A threonine in a surface loop marks this site on a DUF2911 domain-containing protein from the Bacteroidota/Chlorobiota group: both its backbone and its side chain are available to a partner. The partner here is a 64-residue minibinder. All structures and binding outcomes are computed, and none has been checked by experiment.

Target sequence: MSIPFSRPLTLLFSVGLLGLMATAPATAQERGNEEPRTSPNAAVSQTIGTTEVRLTYGRPQVNGRTIFGGLVPYDEVWRTGANEATTISVSSDVTVEGEPLPAGTYSLYTIPGPDSWTIIFNNVANQWGTQYNQNEDALRVDVTPGSAPQHEMMTFVFEEVTNTSGTCVLYWAEARVPFEIQVAEN

Starting binder: MEHVIEVDGKRIRYRIEYRGDYITVIFYPGDDDDDPDIVIFKRNENGLTPEELLAKIERIARAI

Modelled complex:
Amino acid sequence: MSIPFSRPLTLLFSVGLLGLMATAPATAQERGNEEPRTSPNAAVSQTIGTTEVRLTYGRPQVNGRTIFGGLVPYDEVWRTGANEATTISVSSDVTVEGEPLPAGTYSLYTIPGPDSWTIIFNNVANQWGTQYNQNEDALRVDVTPGSAPQHEMMTFVFEEVTNTSGTCVLYWAEARVPFEIQVAEN
Amino acid sequence: MEHVIEVDGKRIRYRIEYRGDYITVIFYPGDDDDDPDIVIFKRNENGLTPEELLAKIERIARAI
């Protein structure tokens, strides 16, 4: 499946114009944005200390469905978003739930459970969300899900941010799924 | 290969893709192929019978 490429803005050169309006080819967008999507693309970033943590993802909607334990079954790997794989990048080495994660860009998958979720950081970030292979996992951590008021659109946010830590939280439907990120010592 | 399941009066198209130990079921709740609902199963050492897979598909389809 090909991701639509951003269209370059091509400008005609006119005789006598000062300056050329250069049109760079649109940078290949790993996550396609040329057409409206039913599950729109989003990104969120947070600096913790001097480390940037950035996620990109597609935002599915509940649309009256039963999500966790239904559409998204428990105990199976979930692409945790829509379309292209959710990515998470960290600009410096961090720990996630106390476990080391080197600087880099990862795809993010989860295994939902009624009492525990696994958050999976996978080394193959530039892929369609269905292409998960456990052999490429860099890190798995277990977290305890909580409850939240209904979130129609899946949302990543950062909460409880300090100079050394922050909580990345996934909200969708009535679930709140947090994981803690700590940056290396300054 | 596209399949159709009928649950609760709804017809839902889906595909099954096999990739090593993984079975991906791709559900198309609408009339186009945009924004499918996707579930990834990993076969355990005992496998997954066609009957067990169909039961999982039916359960998910009811949630759509």

That threonine is the target's Thr130, approached by the binder's second, third and fourth strands. The fourth strand also runs past target Arg65, Glu76 and Arg79, while the binder's helix rests on target Leu71 and Pro73. Each candidate makes replacements in the best design so far, and every replaced residue belongs to the binder.

The first candidate, R43I, alters a loop arginine that has no lasting contact with the target. With R43I, the binder is predicted to bind far less tightly. No reliable bound arrangement emerges, and the contacts do not explain why. The starting design stays.

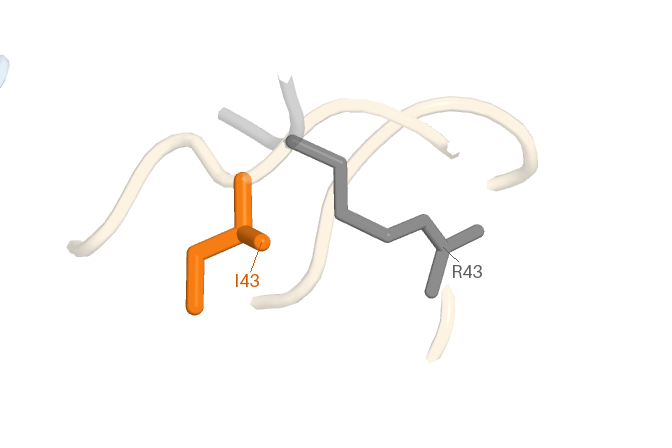
R43I on the earlier design's pose, with the old side chain gray, the new one orange and no target residue (blue in these close-ups) near enough to draw. The close-ups each come from a single predicted structure, whose polar contacts are dashed; a bond that most other predictions lack is treated as absent in the text.

I60V shortens a helix residue that lies against target Leu71 and Pro73. This binder is predicted to be tighter than the best design so far, and the replacement is carried forward. Val60 keeps Leu71 but leaves Pro73, and binder Arg59 gains a hydrogen bond to the backbone of target Gly69. Losing a methyl group may let the helix settle closer to this loop.

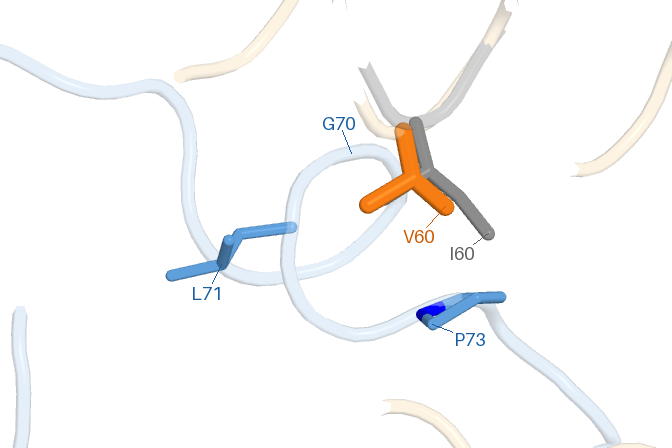
I60V beside target Gly70, Leu71 and Pro73.

F41G removes the fourth-strand ring that rests against target Glu76. The computed effect is a much looser hold, and Phe41 stays. The binder finds no dependable placement. Glycine offers no side chain for packing and favors strands poorly, so both the contact and the strand may suffer.

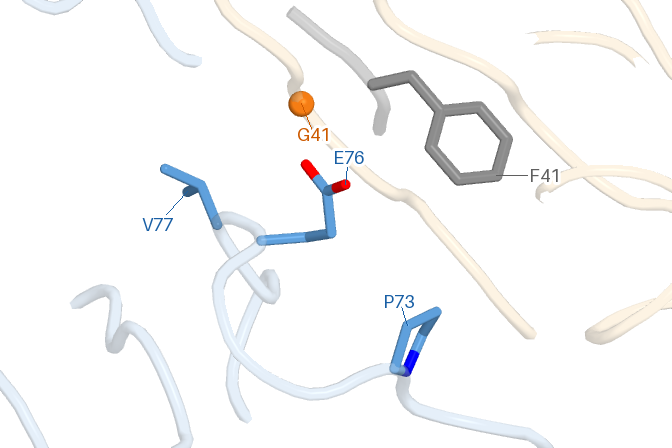
F41G with target Pro73, Glu76 and Val77.

The next candidate combines R19A, D35L and I38V. Arg19 hydrogen-bonds to the backbone of target Thr130 and Tyr132 and leans on Gln131; Asp35 lies against target Thr38 and hydrogen-bonds to Ser39; Ile38 touches target Arg79 and Thr130. The predicted outcome for engagement is a large loss, and the set is dropped. The binder shifts, with Val38 keeping its partners while Ala19 and Leu35 lose theirs. Neither of those two side chains can form hydrogen bonds, a plausible cause, though their effects cannot be separated.

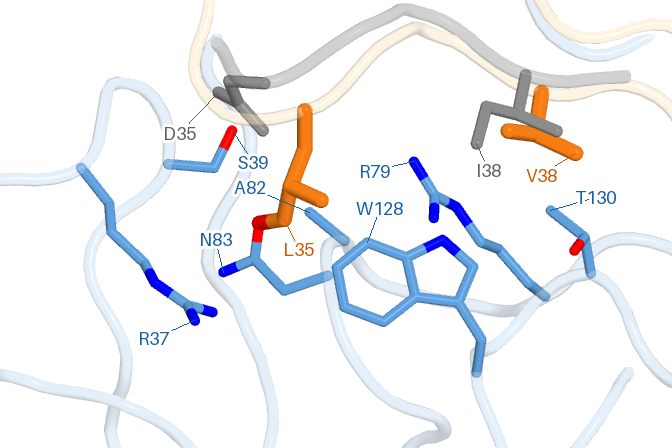
D35L and I38V near target Ser39, Arg79 and Thr130.

I40L, V60M and I64Y change three aliphatic contacts: Ile40 meets target Val77 and Thr130, while Val60 and Ile64 share target Leu71. When binding is modelled, the result falls far below the best design so far, which stands. No credible complex forms. Methionine and tyrosine may crowd Leu71, or leucine may suit the strand less well than isoleucine.

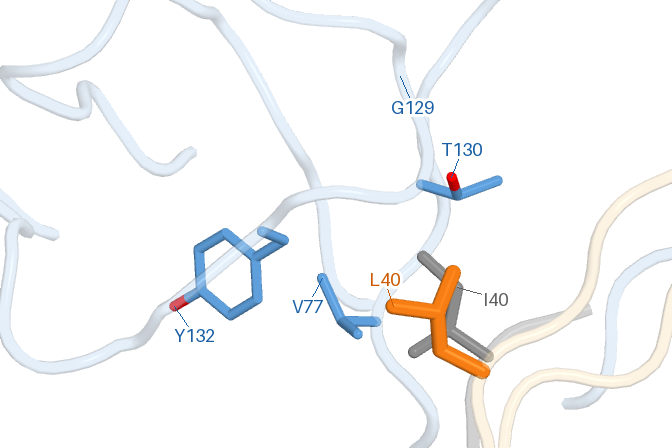
I40L on the earlier design's pose, near target Val77, Thr130 and Tyr132.

R19N, T24V and I38A all border target Thr130. Arg19 bonds to its backbone and that of Tyr132, Thr24 rests against it, and Ile38 touches both it and target Arg79. Introduced together, they produce a large gain in predicted binding, and all three are carried forward.

Asn19 preserves the backbone hydrogen bonds with a shorter side chain, Val24 still meets Thr130, and Ala38 only grazes its former partners. Binder Tyr22 now bonds to the side chain of target Gln134 instead of its backbone, and the backbone of binder Lys42 bonds to target Glu76, although the Arg59 bond disappears. Less bulk and a more hydrophobic neighbor for the methyl group of Thr130 may allow a closer fit, but the credit belongs to the set.

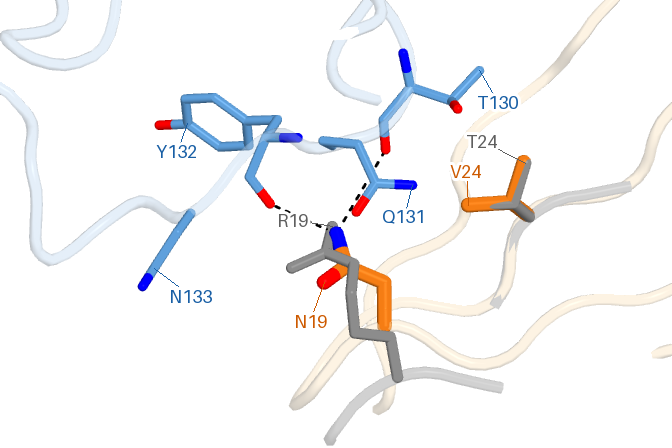
R19N and T24V beside target Thr130, Gln131 and Tyr132.

V24A, D37N and K42M come next. Val24 contacts target Thr130, Asp37 forms a salt bridge with target Arg65 and touches Leu71, and Lys42 hydrogen-bonds to target Glu76 and Gln134. With these replacements, the binder is expected to bind far less tightly, so none is kept. It changes position, and all three new residues make only glancing contact. Asparagine retains the shape of aspartate without its charge, so the missing salt bridge is one likely contributor.

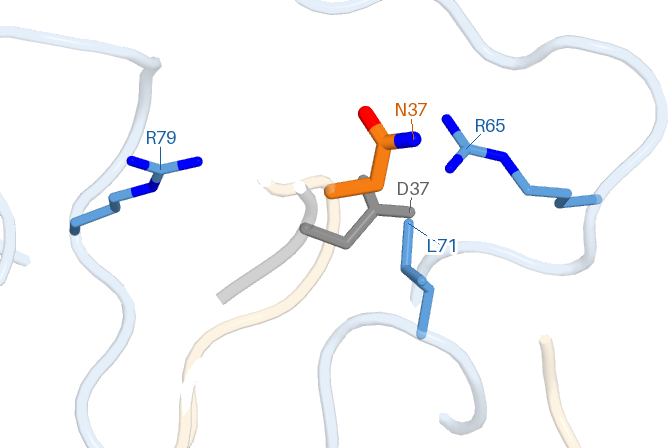
D37N with target Arg65, Leu71 and Arg79.

In Y22F, V24I and I64R, the original tyrosine lies on target Tyr132 and bonds to Gln134, the valine meets target Thr130, and the isoleucine meets target Leu71. This candidate is predicted to be looser than the best design so far and is set aside. Phe22 rests on target Val77 and Tyr132 but lacks the hydroxyl for Gln134. Ile24 keeps its contact, while binder Asn19 loses its bond to Thr130. Arg64 only brushes Leu71 and target Arg65, whose like charge may add to the cost.

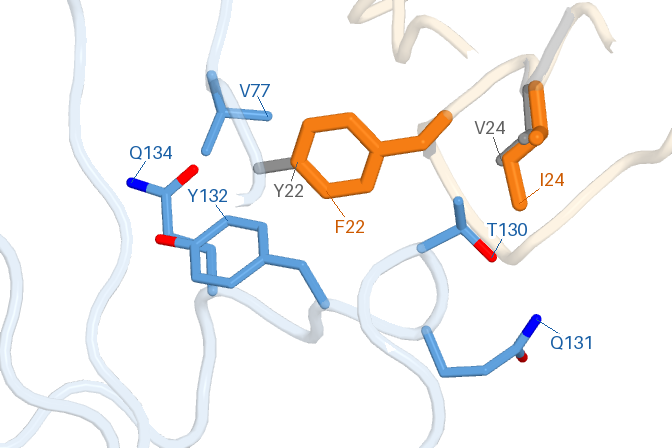
Y22F and V24I near target Thr130, Tyr132 and Gln134.

Y22T, I40Y and V60F remove the ring beside target Tyr132 and Gln134, and add rings where aliphatic side chains meet target Thr130 and Leu71. The modelled hold becomes much looser, and the candidate is discarded. No settled complex is found. Threonine is probably too short to replace the tyrosine, and the new rings may not fit.

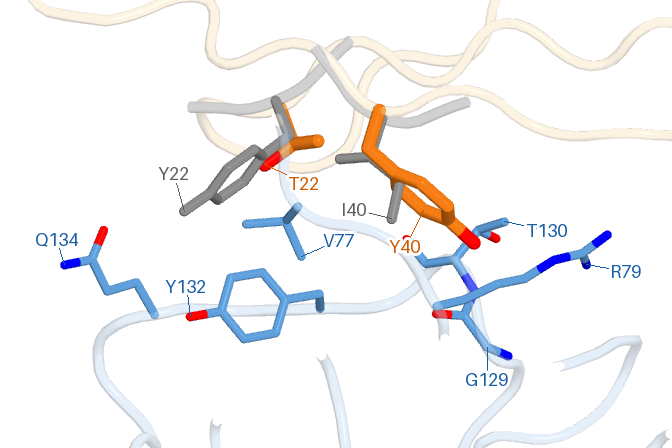
I40Y and Y22T on the earlier design's pose, near target Val77, Thr130, Tyr132 and Gln134.

N19L, A38W and F41Q alter the amide bonded to the backbone of target Thr130 and Tyr132, the alanine just reaching target Arg79 and Thr130, and the ring on target Glu76. The computed outcome is a large loss of engagement, and nothing is retained. The binder has no convincing placement. Leucine cannot supply the amide's hydrogen bonds, and tryptophan may overfill the space beside Arg79.

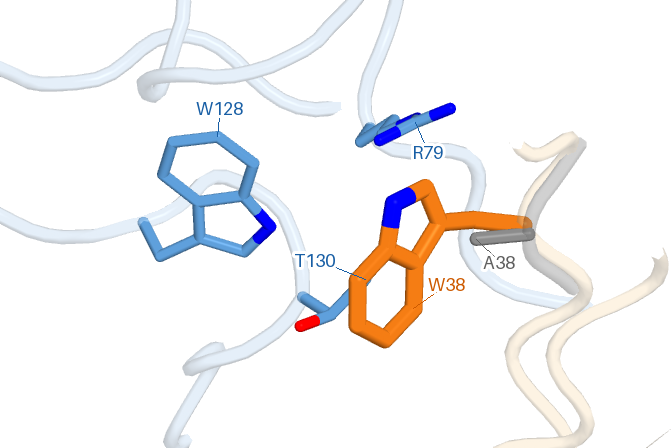
A38W on the earlier design's pose, with target Arg79, Trp128 and Thr130.

Another candidate joins N19F, D32T and A63Q. Asn19 bonds to the target backbone at Thr130 and Tyr132, Asp32 has no persistent partner, and Ala63 sits against target Gly70. Predicted binding comes out far below that of the best design so far, which is unchanged. The bound arrangement is unresolved. Phenylalanine forfeits the hydrogen bonds, and glutamine may be too large for so close an approach to glycine.

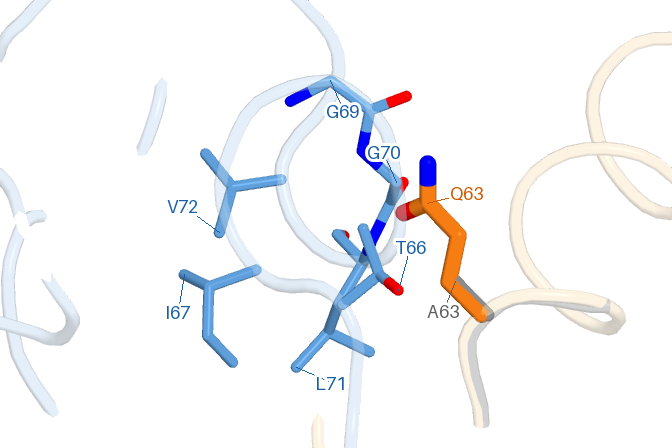
A63Q on the earlier design's pose, beside target Gly69, Gly70 and Leu71.

N19D, D35E and P36D install acids where Asn19 bonds to the backbone of target Thr130 and Tyr132, Asp35 engages target Thr38 and Ser39, and the backbone of Pro36 bonds to target Arg79. Together they produce a loss in predicted binding and are not adopted. Asp19 and Asp36 make only faint contact, and Glu35 has no stable partner. Aspartate lacks the hydrogen-bond donor of asparagine, while glutamate keeps the charge at position 35 but perhaps overshoots Ser39.

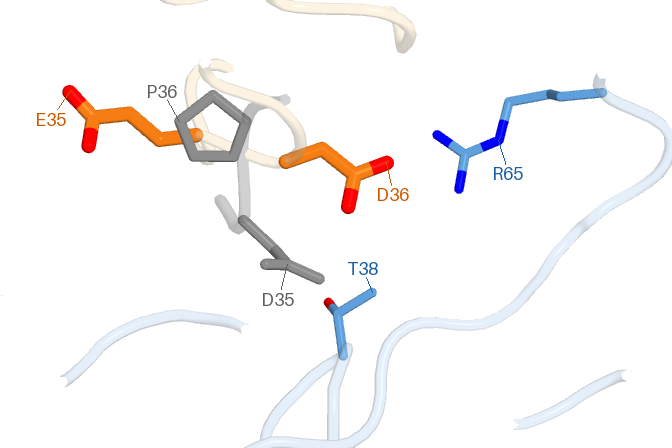
D35E and P36D near target Thr38 and Arg65, with the old binder laid onto the new pose.

D34E lengthens a loop aspartate that hydrogen-bonds to target Thr38. With D34E, the binder is predicted to bind about as tightly as before, and Asp34 stays. Glu34 makes no lasting contact, which suggests that this hydrogen bond contributes little.

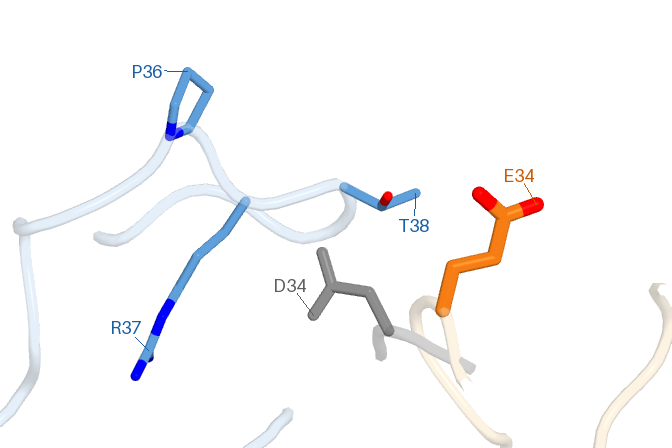
D34E beside target Pro36, Arg37 and Thr38.

D35Q, K42Y and A63K span the interface: Asp35 engages target Thr38 and Ser39, Lys42 bonds to target Glu76 and Gln134, and Ala63 touches target Gly70. This binder is predicted to be far looser than the best design so far and goes no further. Gln35 loses Ser39, Tyr42 lies on Glu76 without the former hydrogen bonds, and Lys63 reaches Gly70 and Leu71. As the binder shifts, its Val39, Ile40 and Phe41 leave their usual partners. The new packing apparently fails to repay these losses.

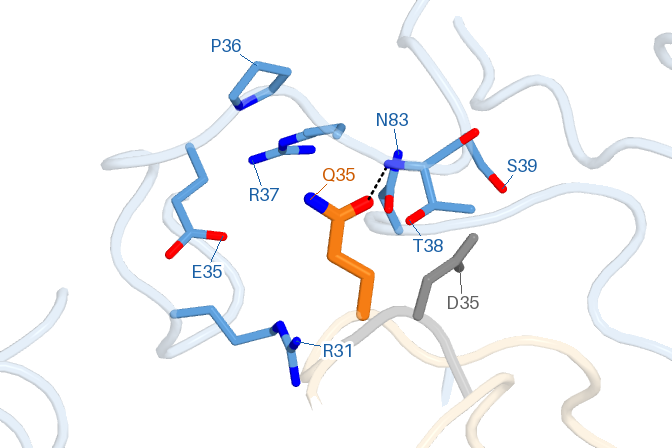
D35Q near target Arg37, Thr38, Ser39 and Asn83.

N19L, V24L and D35S change Asn19 and Val24, both at target Thr130, along with Asp35 at target Thr38 and Ser39. The expected hold is much looser, and the set is rejected. No trustworthy complex results. Leucine again removes the polar group at position 19, and serine, though polar, may not match the reach of aspartate.

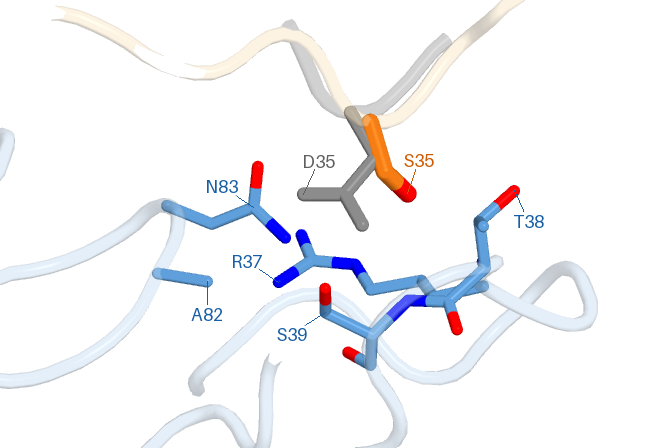
D35S on the earlier design's pose, near target Thr38, Ser39 and Asn83.

D35V, A38K and V39A replace the aspartate bonded to target Ser39, the alanine near target Arg79 and Thr130, and the valine against target Pro73. The predicted outcome for engagement is a large loss, and none is carried forward. The binder's position is left uncertain. Lost hydrogen bonds, a positive charge beside Arg79 and reduced packing on Pro73 could each contribute.

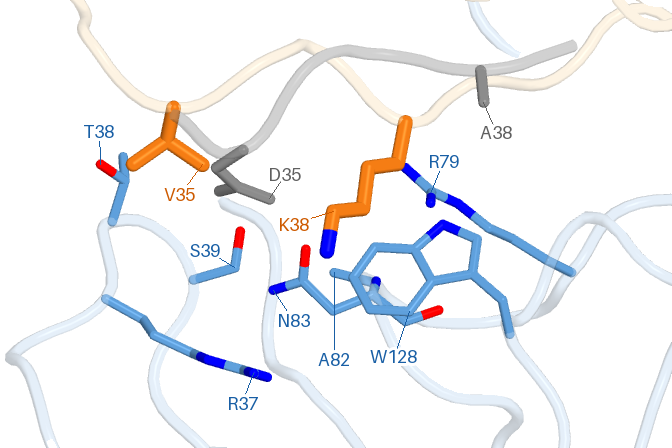
D35V and A38K on the earlier design's pose, near target Ser39, Arg79 and Asn83.

D37K reverses the charge of the residue that pairs with target Arg65 and touches Leu71. Its computed binding is far weaker than that of the best design so far, so Asp37 remains. Lys37 still meets Leu71 but brings a positive charge close to Arg65. With no other replacement involved, the exchange of attraction for repulsion is the likely cause.

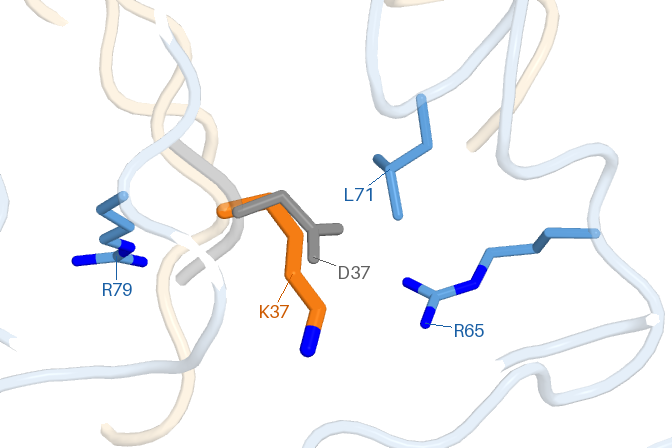
D37K with target Arg65, Leu71 and Arg79.

The best design overall carries I60V, R19N, T24V and I38A. It is predicted to bind far better than the starting design, with a confidently modelled interface.

Final binder: MEHVIEVDGKRIRYRIEYNGDYIVVIFYPGDDDDDPDAVIFKRNENGLTPEELLAKIERVARAI

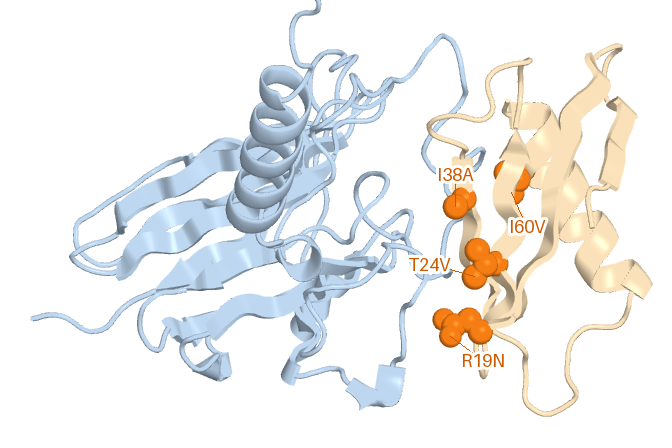
The final complex, with the target pale blue, the binder pale orange and side chains that differ from the start as orange spheres.

The predictions favor a binder that combines compact packing with well-placed polar groups. Single replacements give the clearest guidance: an acid at binder position 37 facing target Arg65, phenylalanine rather than glycine at 41 against target Glu76, and valine rather than isoleucine at 60 on target Leu71. They also favor keeping binder Arg43, despite its lack of steady contact, and tolerate either acid at position 34.

Combined replacements support the rest less directly. Around target Thr130, the predictions favor asparagine at binder position 19 for backbone hydrogen bonds, valine at 24, alanine at 38 and isoleucine at 40. They favor binder Asp35 at target Ser39, Pro36 at target Arg79, and Tyr22 and Lys42 at target Gln134, with binder Val39, Ala63 and Ile64 covering target Pro73, Gly70 and Leu71. They disfavor positive charge near the target's arginines, hydrophobic side chains at binder positions 19 and 35, and added bulk at 38, 40, 60 and 63.